The target is a FeoA family protein from Sediminispirochaeta.

Target sequence: MHNTFAMKFGLDRGRRHMFHGHGHRNHHCQEMGSVVLSGVDAGSSVRVVCLFGGQDAKRKLLDMGLVPGELLKVVQNDSDGPLLLQVQGSRLMIGRGLADKIRVAAA

Starting minibinder: SPATVADVEKLFAELKAVQDAFLAKGKPSKKDKQAQKKASLKIVKKLVKALKELVKTNPEAKPYERELKGWKKNAKKLKKDENVILLWDFDAD

Structure prediction before any mutation:
Amino acid sequence: MHNTFAMKFGLDRGRRHMFHGHGHRNHHCQEMGSVVLSGVDAGSSVRVVCLFGGQDAKRKLLDMGLVPGELLKVVQNDSDGPLLLQVQGSRLMIGRGLADKIRVAAA
Amino acid sequence: SPATVADVEKLFAELKAVQDAFLAKGKPSKKDKQAQKKASLKIVKKLVKALKELVKTNPEAKPYERELKGWKKNAKKLKKDENVILLWDFDAD
């Protein structure tokens, strides 16, 4: 492992996407009605449309109950840090790397 | 000695281990959520300190400035919210 955590979330993520552009097999989300969770303003309630990215990221999201159809409230989103979500009875502080892998639509 | 990238990576690995142990629980109790929050906060405090030193001493550390800002806010939130769950992509494997 030769990449730092901070580089993974900033620079390495970009390089991985460019070099591993083999994600064409991922389910195509309906882009007309969805946006990436990391871009959703605080105070918004949204519904998960789909998850994408690697299997490990998807597993973590599914393990936390972030499945298609799930209702989320974005409690906090400062554009350069983790998001704070309310999901049912739990509050989640989710990294932007994971939030980038969740597409949502207005609830 | 000054904080290094390796020190930051080790702290993220420790945080991942806390997260993985928590996710392995099928139905975490309130006590489980509190325990993972306490463990996460200890590591995040160390992480913030290491990031501050790294940003101060490394001219190529601009991405760490954004991470530092976010992790300072996370430390504050973890401190205030006894039951918050930290979910982070440690996609190093």

The structures and outcomes described here are a model's predictions, plausible but never checked by measurement.

The starting binder, our first reference, is altered by Val84Phe. Its predicted grip on the target loosens. Val84 sits on the binder's strand, against target Arg91 and Met93. Phenylalanine keeps only Met93 of that pair, and the binder moves, gaining contacts at target Phe5 and Phe9 but losing some along its own third helix. The ring is probably too bulky for this spot.

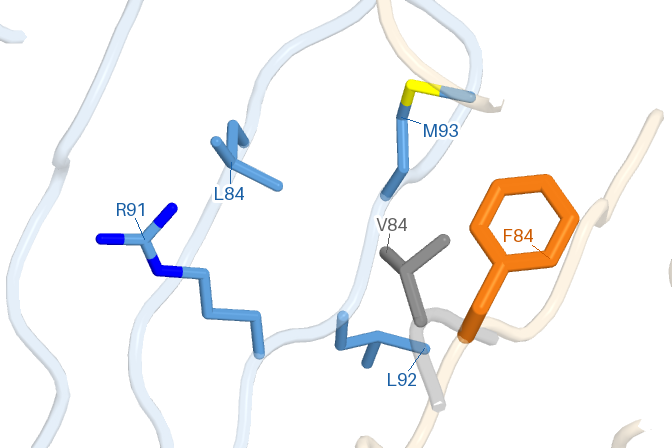
Val84Phe beside target Arg91 and Met93, with the old side chain in gray, the new one in orange and target residues in blue. In every panel, a dashed line is a polar contact in that particular model; only those that persist from model to model count as bonds in the text.

Swap in Gly70Ser and the mutant is expected to bind much like the reference. In the binder's third helix, glycine only grazes target Asp80, Gly81 and Pro82, and serine only Asp80. A salt bridge from binder Lys73 to target Asp78 disappears at little apparent cost. Ties, like losses, are not carried forward.

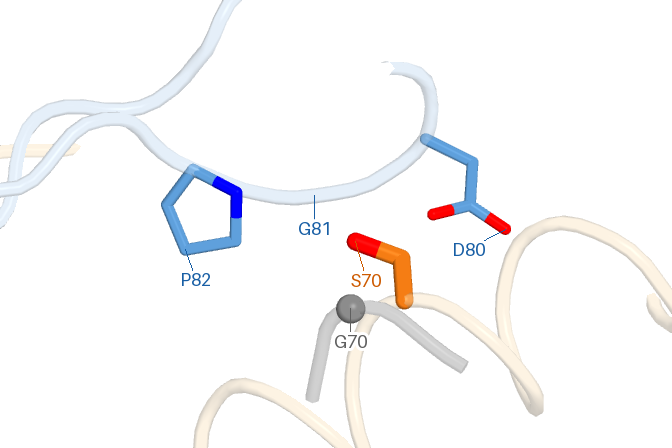
Gly70Ser next to target Asp80, Gly81 and Pro82.

Following Val5Leu, the complex shows essentially unchanged binding in the model. The longer side chain reaches from the binder's first helix to target Phe5, where valine made no lasting contact, and binder Val8 and Phe12 meet target Phe5 and Phe9. Binder Lys73 again loses its salt bridge, and the extra contacts bring no net benefit.

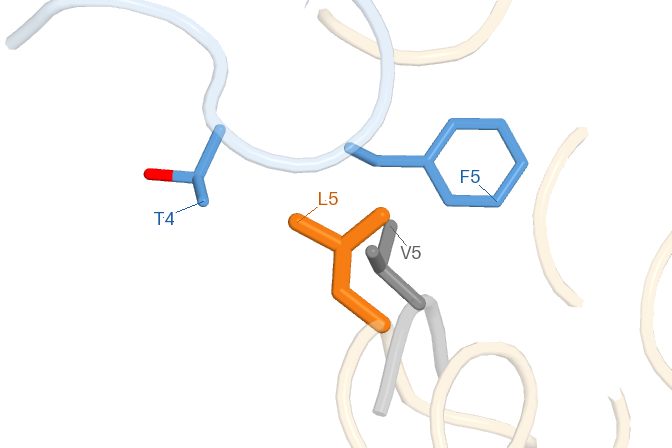
Val5Leu with target Thr4 and Phe5.

The binder takes Lys33Met, and its predicted hold slackens drastically. Lys33, in the second helix, donates a hydrogen bond to target Ser90. Methionine is similar in length but has neither the charge nor the donor group, and the model can no longer place the binder reliably. The lost bond may contribute, though it hardly explains so large a fall.

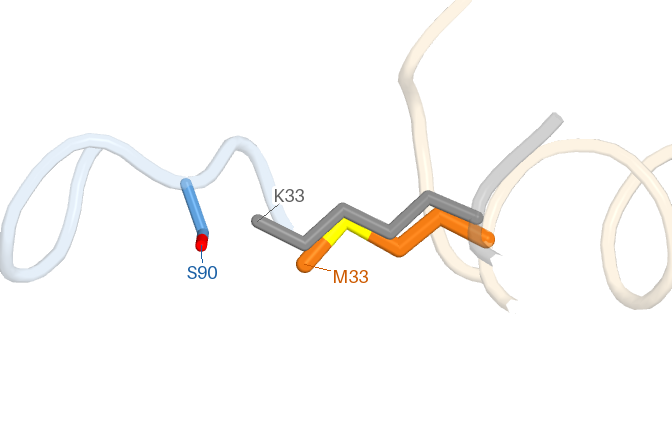
Lys33Met near target Ser90.

Put in Glu67Leu + Asn74His and the result is predicted to be a much weaker binder. Both swaps are in the third helix, where Glu67 has no stable partner and Asn74 rests against target Pro82 and Met93. A rigid, polar histidine may suit that greasy patch poorly, but with no trustworthy structure for the mutant, neither swap can be singled out.

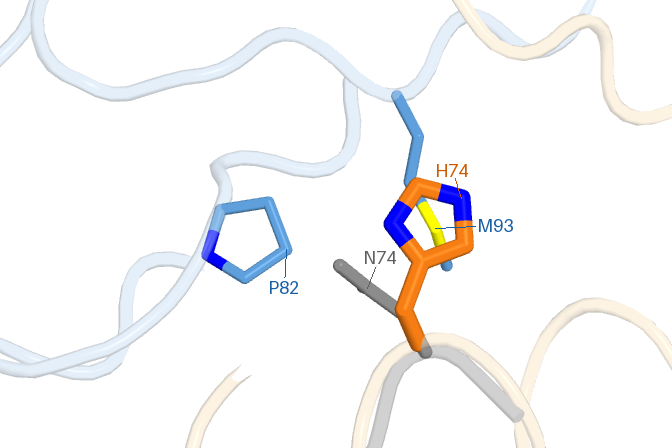
Asn74His with target Pro82 and Met93.

After Leu23Phe + Arg66Tyr + Lys69Ala + Ile85Tyr, computed binding is severely impaired. In the reference, binder Leu23 and Ile85 both lean on target Met64, while binder Arg66 and Lys69 attend to target Asp80, the lysine through a salt bridge. The mutant enlarges the first pair and removes the charges of the second. Crowding and lost attraction are both plausible causes, but its placement is too uncertain to tell.

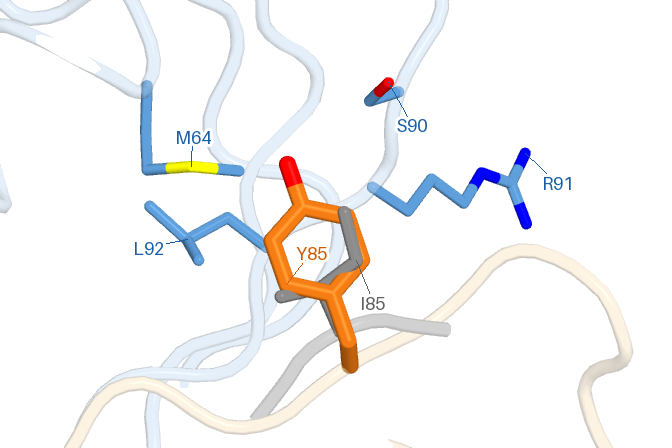
Ile85Tyr among target Met64, Ser90, Arg91 and Leu92.

The next mutant carries Lys33Ser + Lys77Tyr + Trp88Phe + Ala92Asp. Its modelled grip is looser. Binder Ser33 lacks the hydrogen bond to target Ser90, and binder Phe88 keeps target Gly95 but lets go of Pro82. In the third helix, Tyr77 trades target Leu84 for hydrogen bonds to Gln76 and Asp78, while binder position 92 stays unengaged. The new bonds apparently fail to cover the losses.

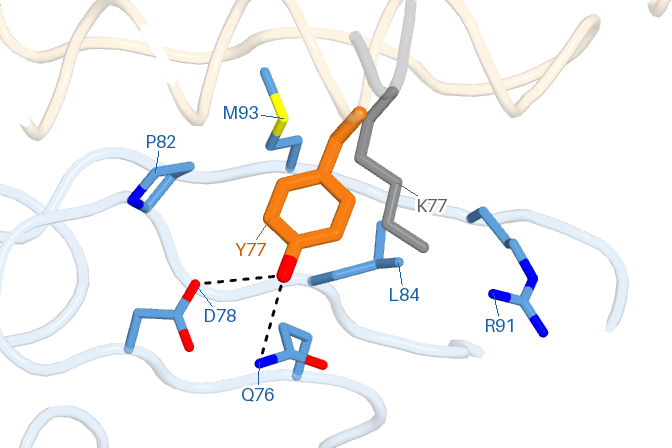
Lys77Tyr with target Gln76, Asp78, Leu84 and Met93.

Swap in Tyr64Leu and the binder ends up about level with the reference in predicted strength. Tyrosine at this third-helix position has no regular partner, whereas leucine finds target Phe5, and binder Phe12 finds target Phe9. As with Val5Leu, simply reaching these rings is not enough.

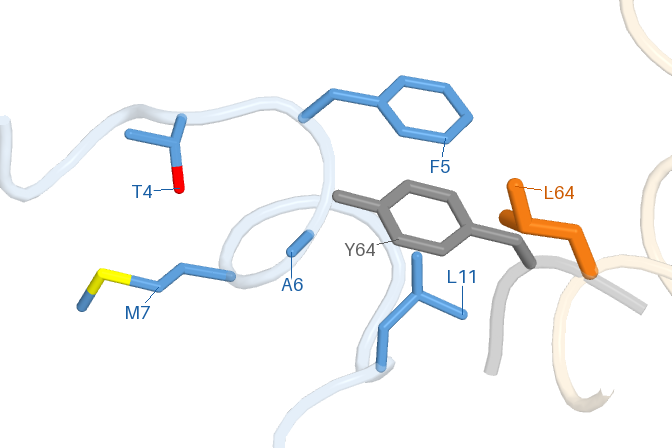
Tyr64Leu near target Phe5, Ala6 and Leu11.

Following Lys69Arg + Lys77Arg + Asp89Asn + Phe90Trp, the modelled complex shows poorer binding. The binder's new arginines preserve what the lysines did, and Arg77 adds a hydrogen bond to target Gln76. In the binder's tail, position 90 remains marginal, but neutral Asn89 gives up the salt bridge to target Lys101. That loss is a reasonable suspect, although it is not tested alone.

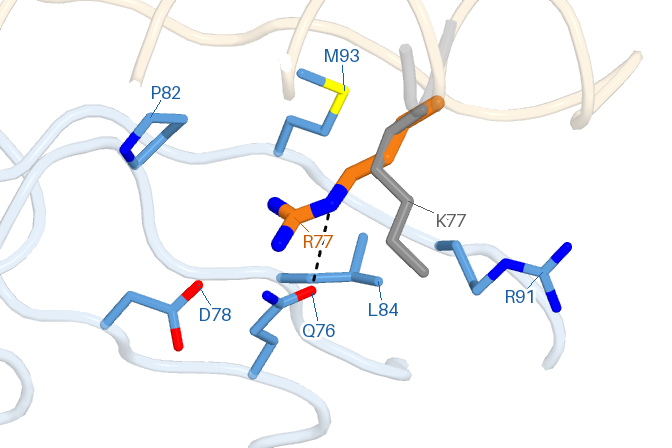
Lys77Arg beside target Gln76, Leu84 and Met93.

The binder is changed by Leu23Lys + Lys77Tyr, and its expected hold weakens. Leu23, in the first helix, lies against target Lys60 and Met64. Lysine exchanges that packing for a salt bridge to target Asp63, but also approaches target Arg59, which should repel it. Binder Tyr77 again bonds to target Asp78 and leaves Leu84. The whole binder resettles, and its Asp89 parts from target Lys101.

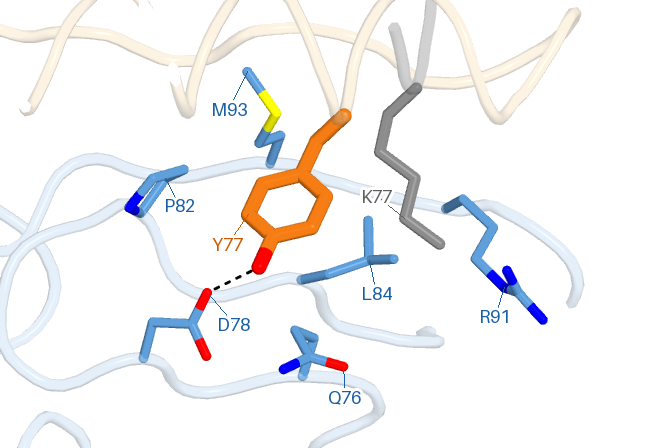
Lys77Tyr with target Gln76, Asp78, Pro82 and Met93.

Introduce Ala92Ile and the model returns a stronger binder. Neither side chain at this tail position holds on to the target, so local contacts do not explain the gain. The binder does sit differently: its Trp71 meets target Met93, its Phe12 meets target Phe9, and its Tyr64 meets target Leu11. These hydrophobic contacts may outweigh the losses, which include binder Leu23 on target Met64. This mutant becomes the reference.

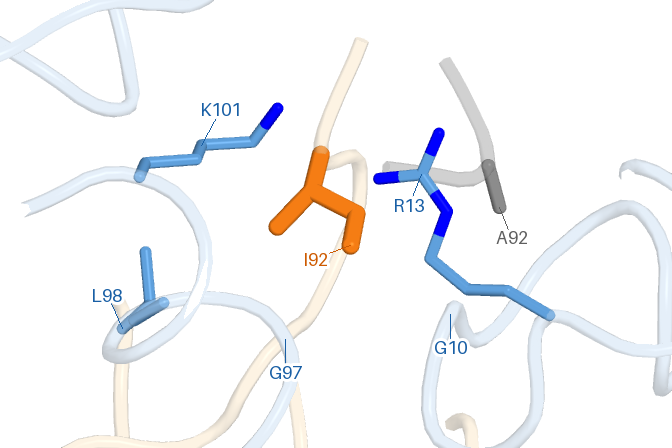
Ala92Ile with target Gly97, Leu98 and Lys101, the old binder superimposed on the new pose.

With Pro63Leu, the complex shows reduced predicted binding. Proline, early in the binder's third helix, has no lasting target contact, and leucine merely brushes target Arg13. Elsewhere, binder Val84 slips off target Arg91. Proline often suits the start of a helix, so its value may lie in shaping the binder.

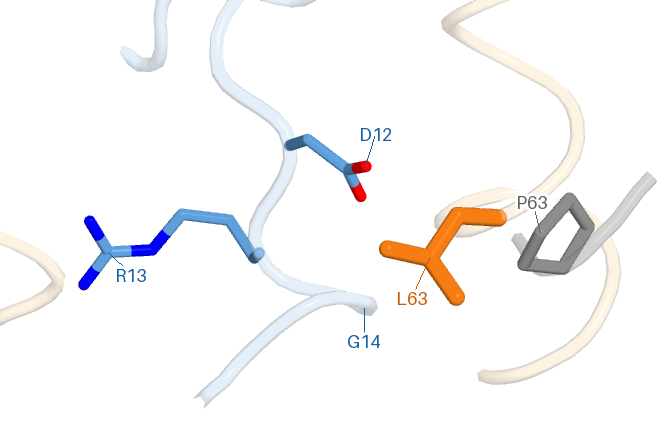
Pro63Leu near target Asp12, Arg13 and Gly14.

The reference is altered by Glu60Arg + Val84Leu. Its computed grip loosens sharply. Binder position 60 has little to do with the target before or after. On the strand, Leu84 touches target Leu92 and Met93 as well as Arg91, but the binder is displaced and its Trp71 loses target Pro82, Met93 and Ile94. Alongside Val84Phe, this suggests that position 84 should stay small, though the charge reversal could share the blame.

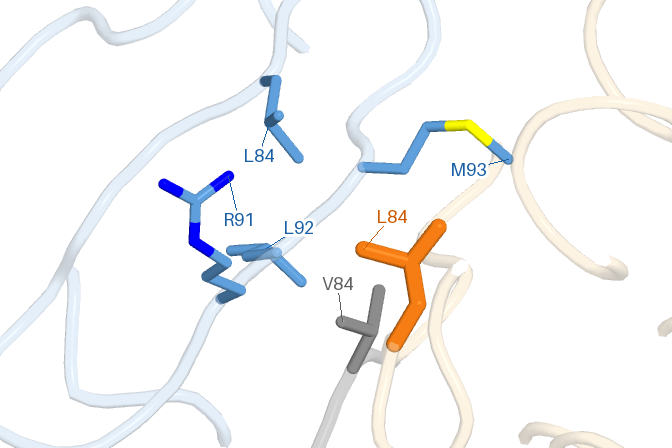
Val84Leu beside target Arg91, Leu92 and Met93.

Swap in Pro28Arg + Asn74Leu and the binder comes out stronger in the prediction. Arg28 reaches from a binder loop to form a salt bridge with target Asp63, where proline offered nothing. Binder Leu74 drops asparagine's hydrogen bond to target Gln76 but stays on Met93, a natural partner for a hydrophobic side chain. As the binder adjusts, its Leu23 regains target Met64 and its Val84 regains target Met93. Either swap could be responsible, and both enter the reference.

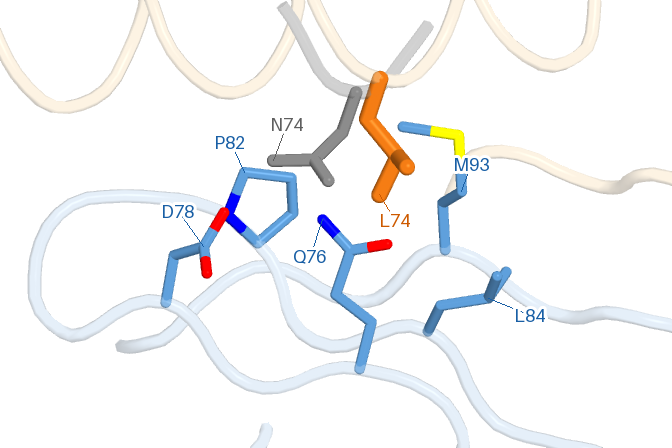
Asn74Leu with target Gln76, Pro82, Leu84 and Met93.

Following Ile85Val, modelled binding is about the same. The smaller strand residue still nestles against target Met64 and Leu92 and keeps its backbone hydrogen bonds to target Arg91 and Met93. Both side chains are beta-branched and well suited to strands, so isoleucine's extra carbon seems dispensable. The reference stands.

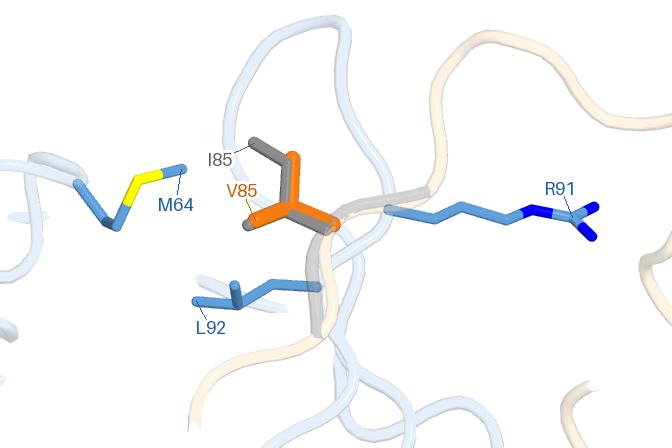
Ile85Val with target Met64, Arg91 and Leu92.

The binder receives Leu23Arg + Glu60Ala + Tyr64Glu + Glu67Tyr, and its predicted hold becomes far weaker. Binder Arg23 retains leucine's partners, and Ala60 stays clear of the target. Binder Glu64 puts a charge beside target Phe5 and loses Phe9, while binder Tyr67 picks up target Leu11 and Asp12. The binder moves, breaking its Arg28 salt bridge and pulling its Trp71 off target Met93 and Ile94. Those indirect losses may matter as much as the local ones.

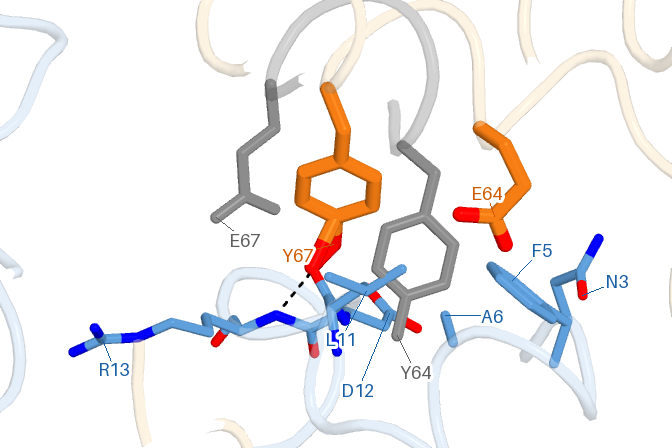
Glu67Tyr + Tyr64Glu near target Phe5, Leu11 and Asp12, the old binder superimposed on the new pose.

Bring in Arg28Asn + Leu74Lys + Asp89Glu + Asp91Leu and the binder is expected to be much weaker. The model finds no dependable arrangement, leaving only the old contacts as clues. Binder Asn28 lacks the charge that paired with target Asp63, and binder Lys74 brings a charge to target Met93. The tail swaps alter residues that met target Lys101 and Ala57. Any of these could contribute.

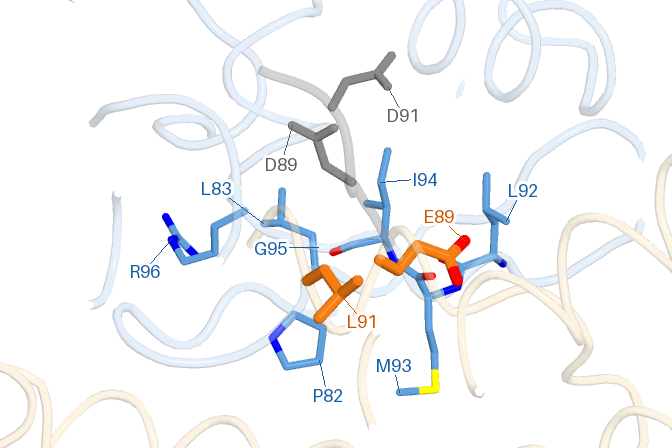
Asp89Glu + Asp91Leu with target Ile94, Gly95 and Arg96, the mutant superimposed on the earlier design's pose.

After Asn83Asp, the complex shows impaired binding in the model. Asn83, just ahead of the binder's strand, pairs backbone to backbone with target Arg91. Aspartate loses that bond, and binder Leu78 leaves target Met93, although binder Glu82 gains a salt bridge to target Arg91. The added charge seems to unsettle the edge of the strand pairing.

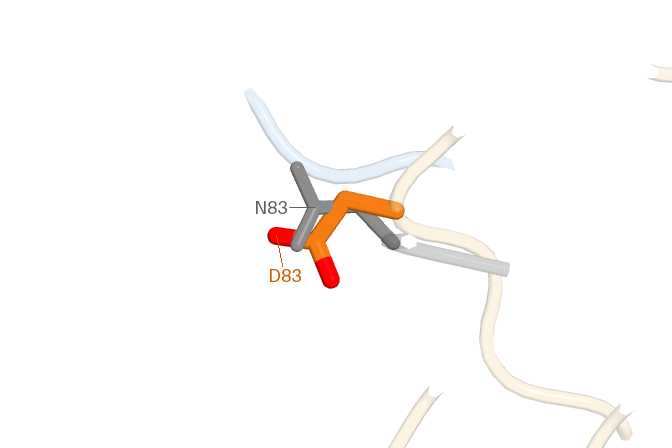
Asn83Asp, with no target residue near enough to draw.

The binder is altered by Ala13Asp + Leu54Val + Ile85Val + Trp88Phe. Its predicted grip tightens. In the first helix, Asp13 forms a salt bridge with target Lys8 where alanine had no partner. Binder Phe88 lies against target Phe9, replacing a backbone hydrogen bond to target Lys60, and binder Val54 just skims target Phe5. Binder Val85 keeps its contacts, as it did in the neutral single swap.

Binder Glu9, Tyr64 and Leu68 also gain contacts with target Thr4, Ala6 and Phe9, respectively, while some packing against target Met64 and the salt bridge to target Lys101 are lost. A fuller hold on the target's N-terminal helix may explain the gain, but no one swap can claim it. All four are kept.

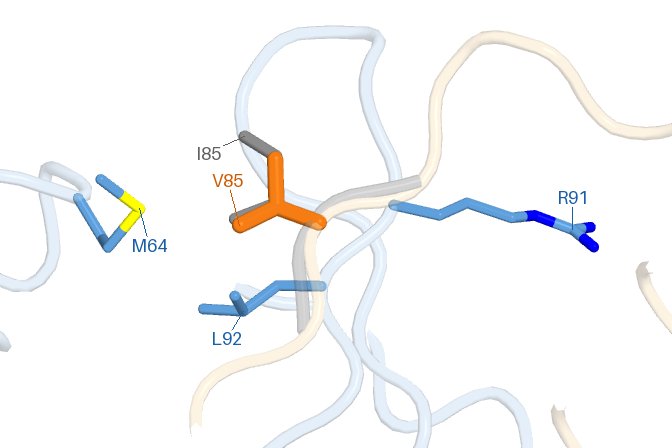
Ile85Val beside target Met64, Arg91 and Leu92.

That mutant is the best design overall, predicted to bind far better than the start and with a confidently modelled interface. It carries Ala13Asp + Pro28Arg + Leu54Val + Asn74Leu + Ile85Val + Trp88Phe + Ala92Ile.

Final sequence: SPATVADVEKLFDELKAVQDAFLAKGKRSKKDKQAQKKASLKIVKKLVKALKEVVKTNPEAKPYERELKGWKKLAKKLKKDENVVLLFDFDID

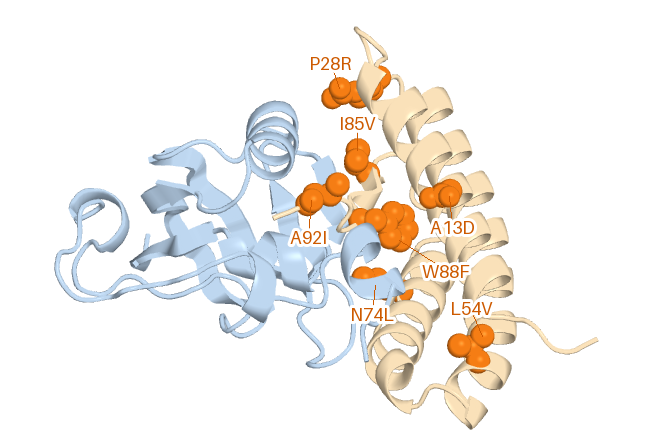
The final complex, with the target in pale blue, the binder in pale orange and the side chains that differ from the start as orange spheres.

The predictions favor a binder that pairs its backbone with the target's strand, joining binder positions 83, 85 and 87 to target Arg91, Met93 and Gly95. Along this stretch of the binder, they prefer asparagine to aspartate at 83, a compact valine at 84, and either valine or isoleucine at 85. Beside the pairing, target Pro82, Leu84 and Met93 form a hydrophobic patch, covered by binder Trp71, Leu74, Leu78, Val84 and Leu86.

Target Phe5 and Phe9 offer a second surface for nonpolar side chains, supplied by binder Val5, Val8, Phe12, Tyr64, Leu68 and Phe88, though touching it does not guarantee a gain. Around the rim, the favored design matches charges: binder Asp13 with target Lys8, binder Arg28 with target Asp63, and binder Asp81 with target Arg91.

The predictions argue against extra bulk at binder position 84 and, less certainly because the swaps came in groups, against charges at 23, 64 and 74 or tyrosine at 77. They also favor keeping binder Lys33, Pro63 and Ile92, although none is part of the final interface. Above all, they favor preserving the strand pairing and the cover over target Met93, since new contacts made at their expense tend to come with weaker predicted binding.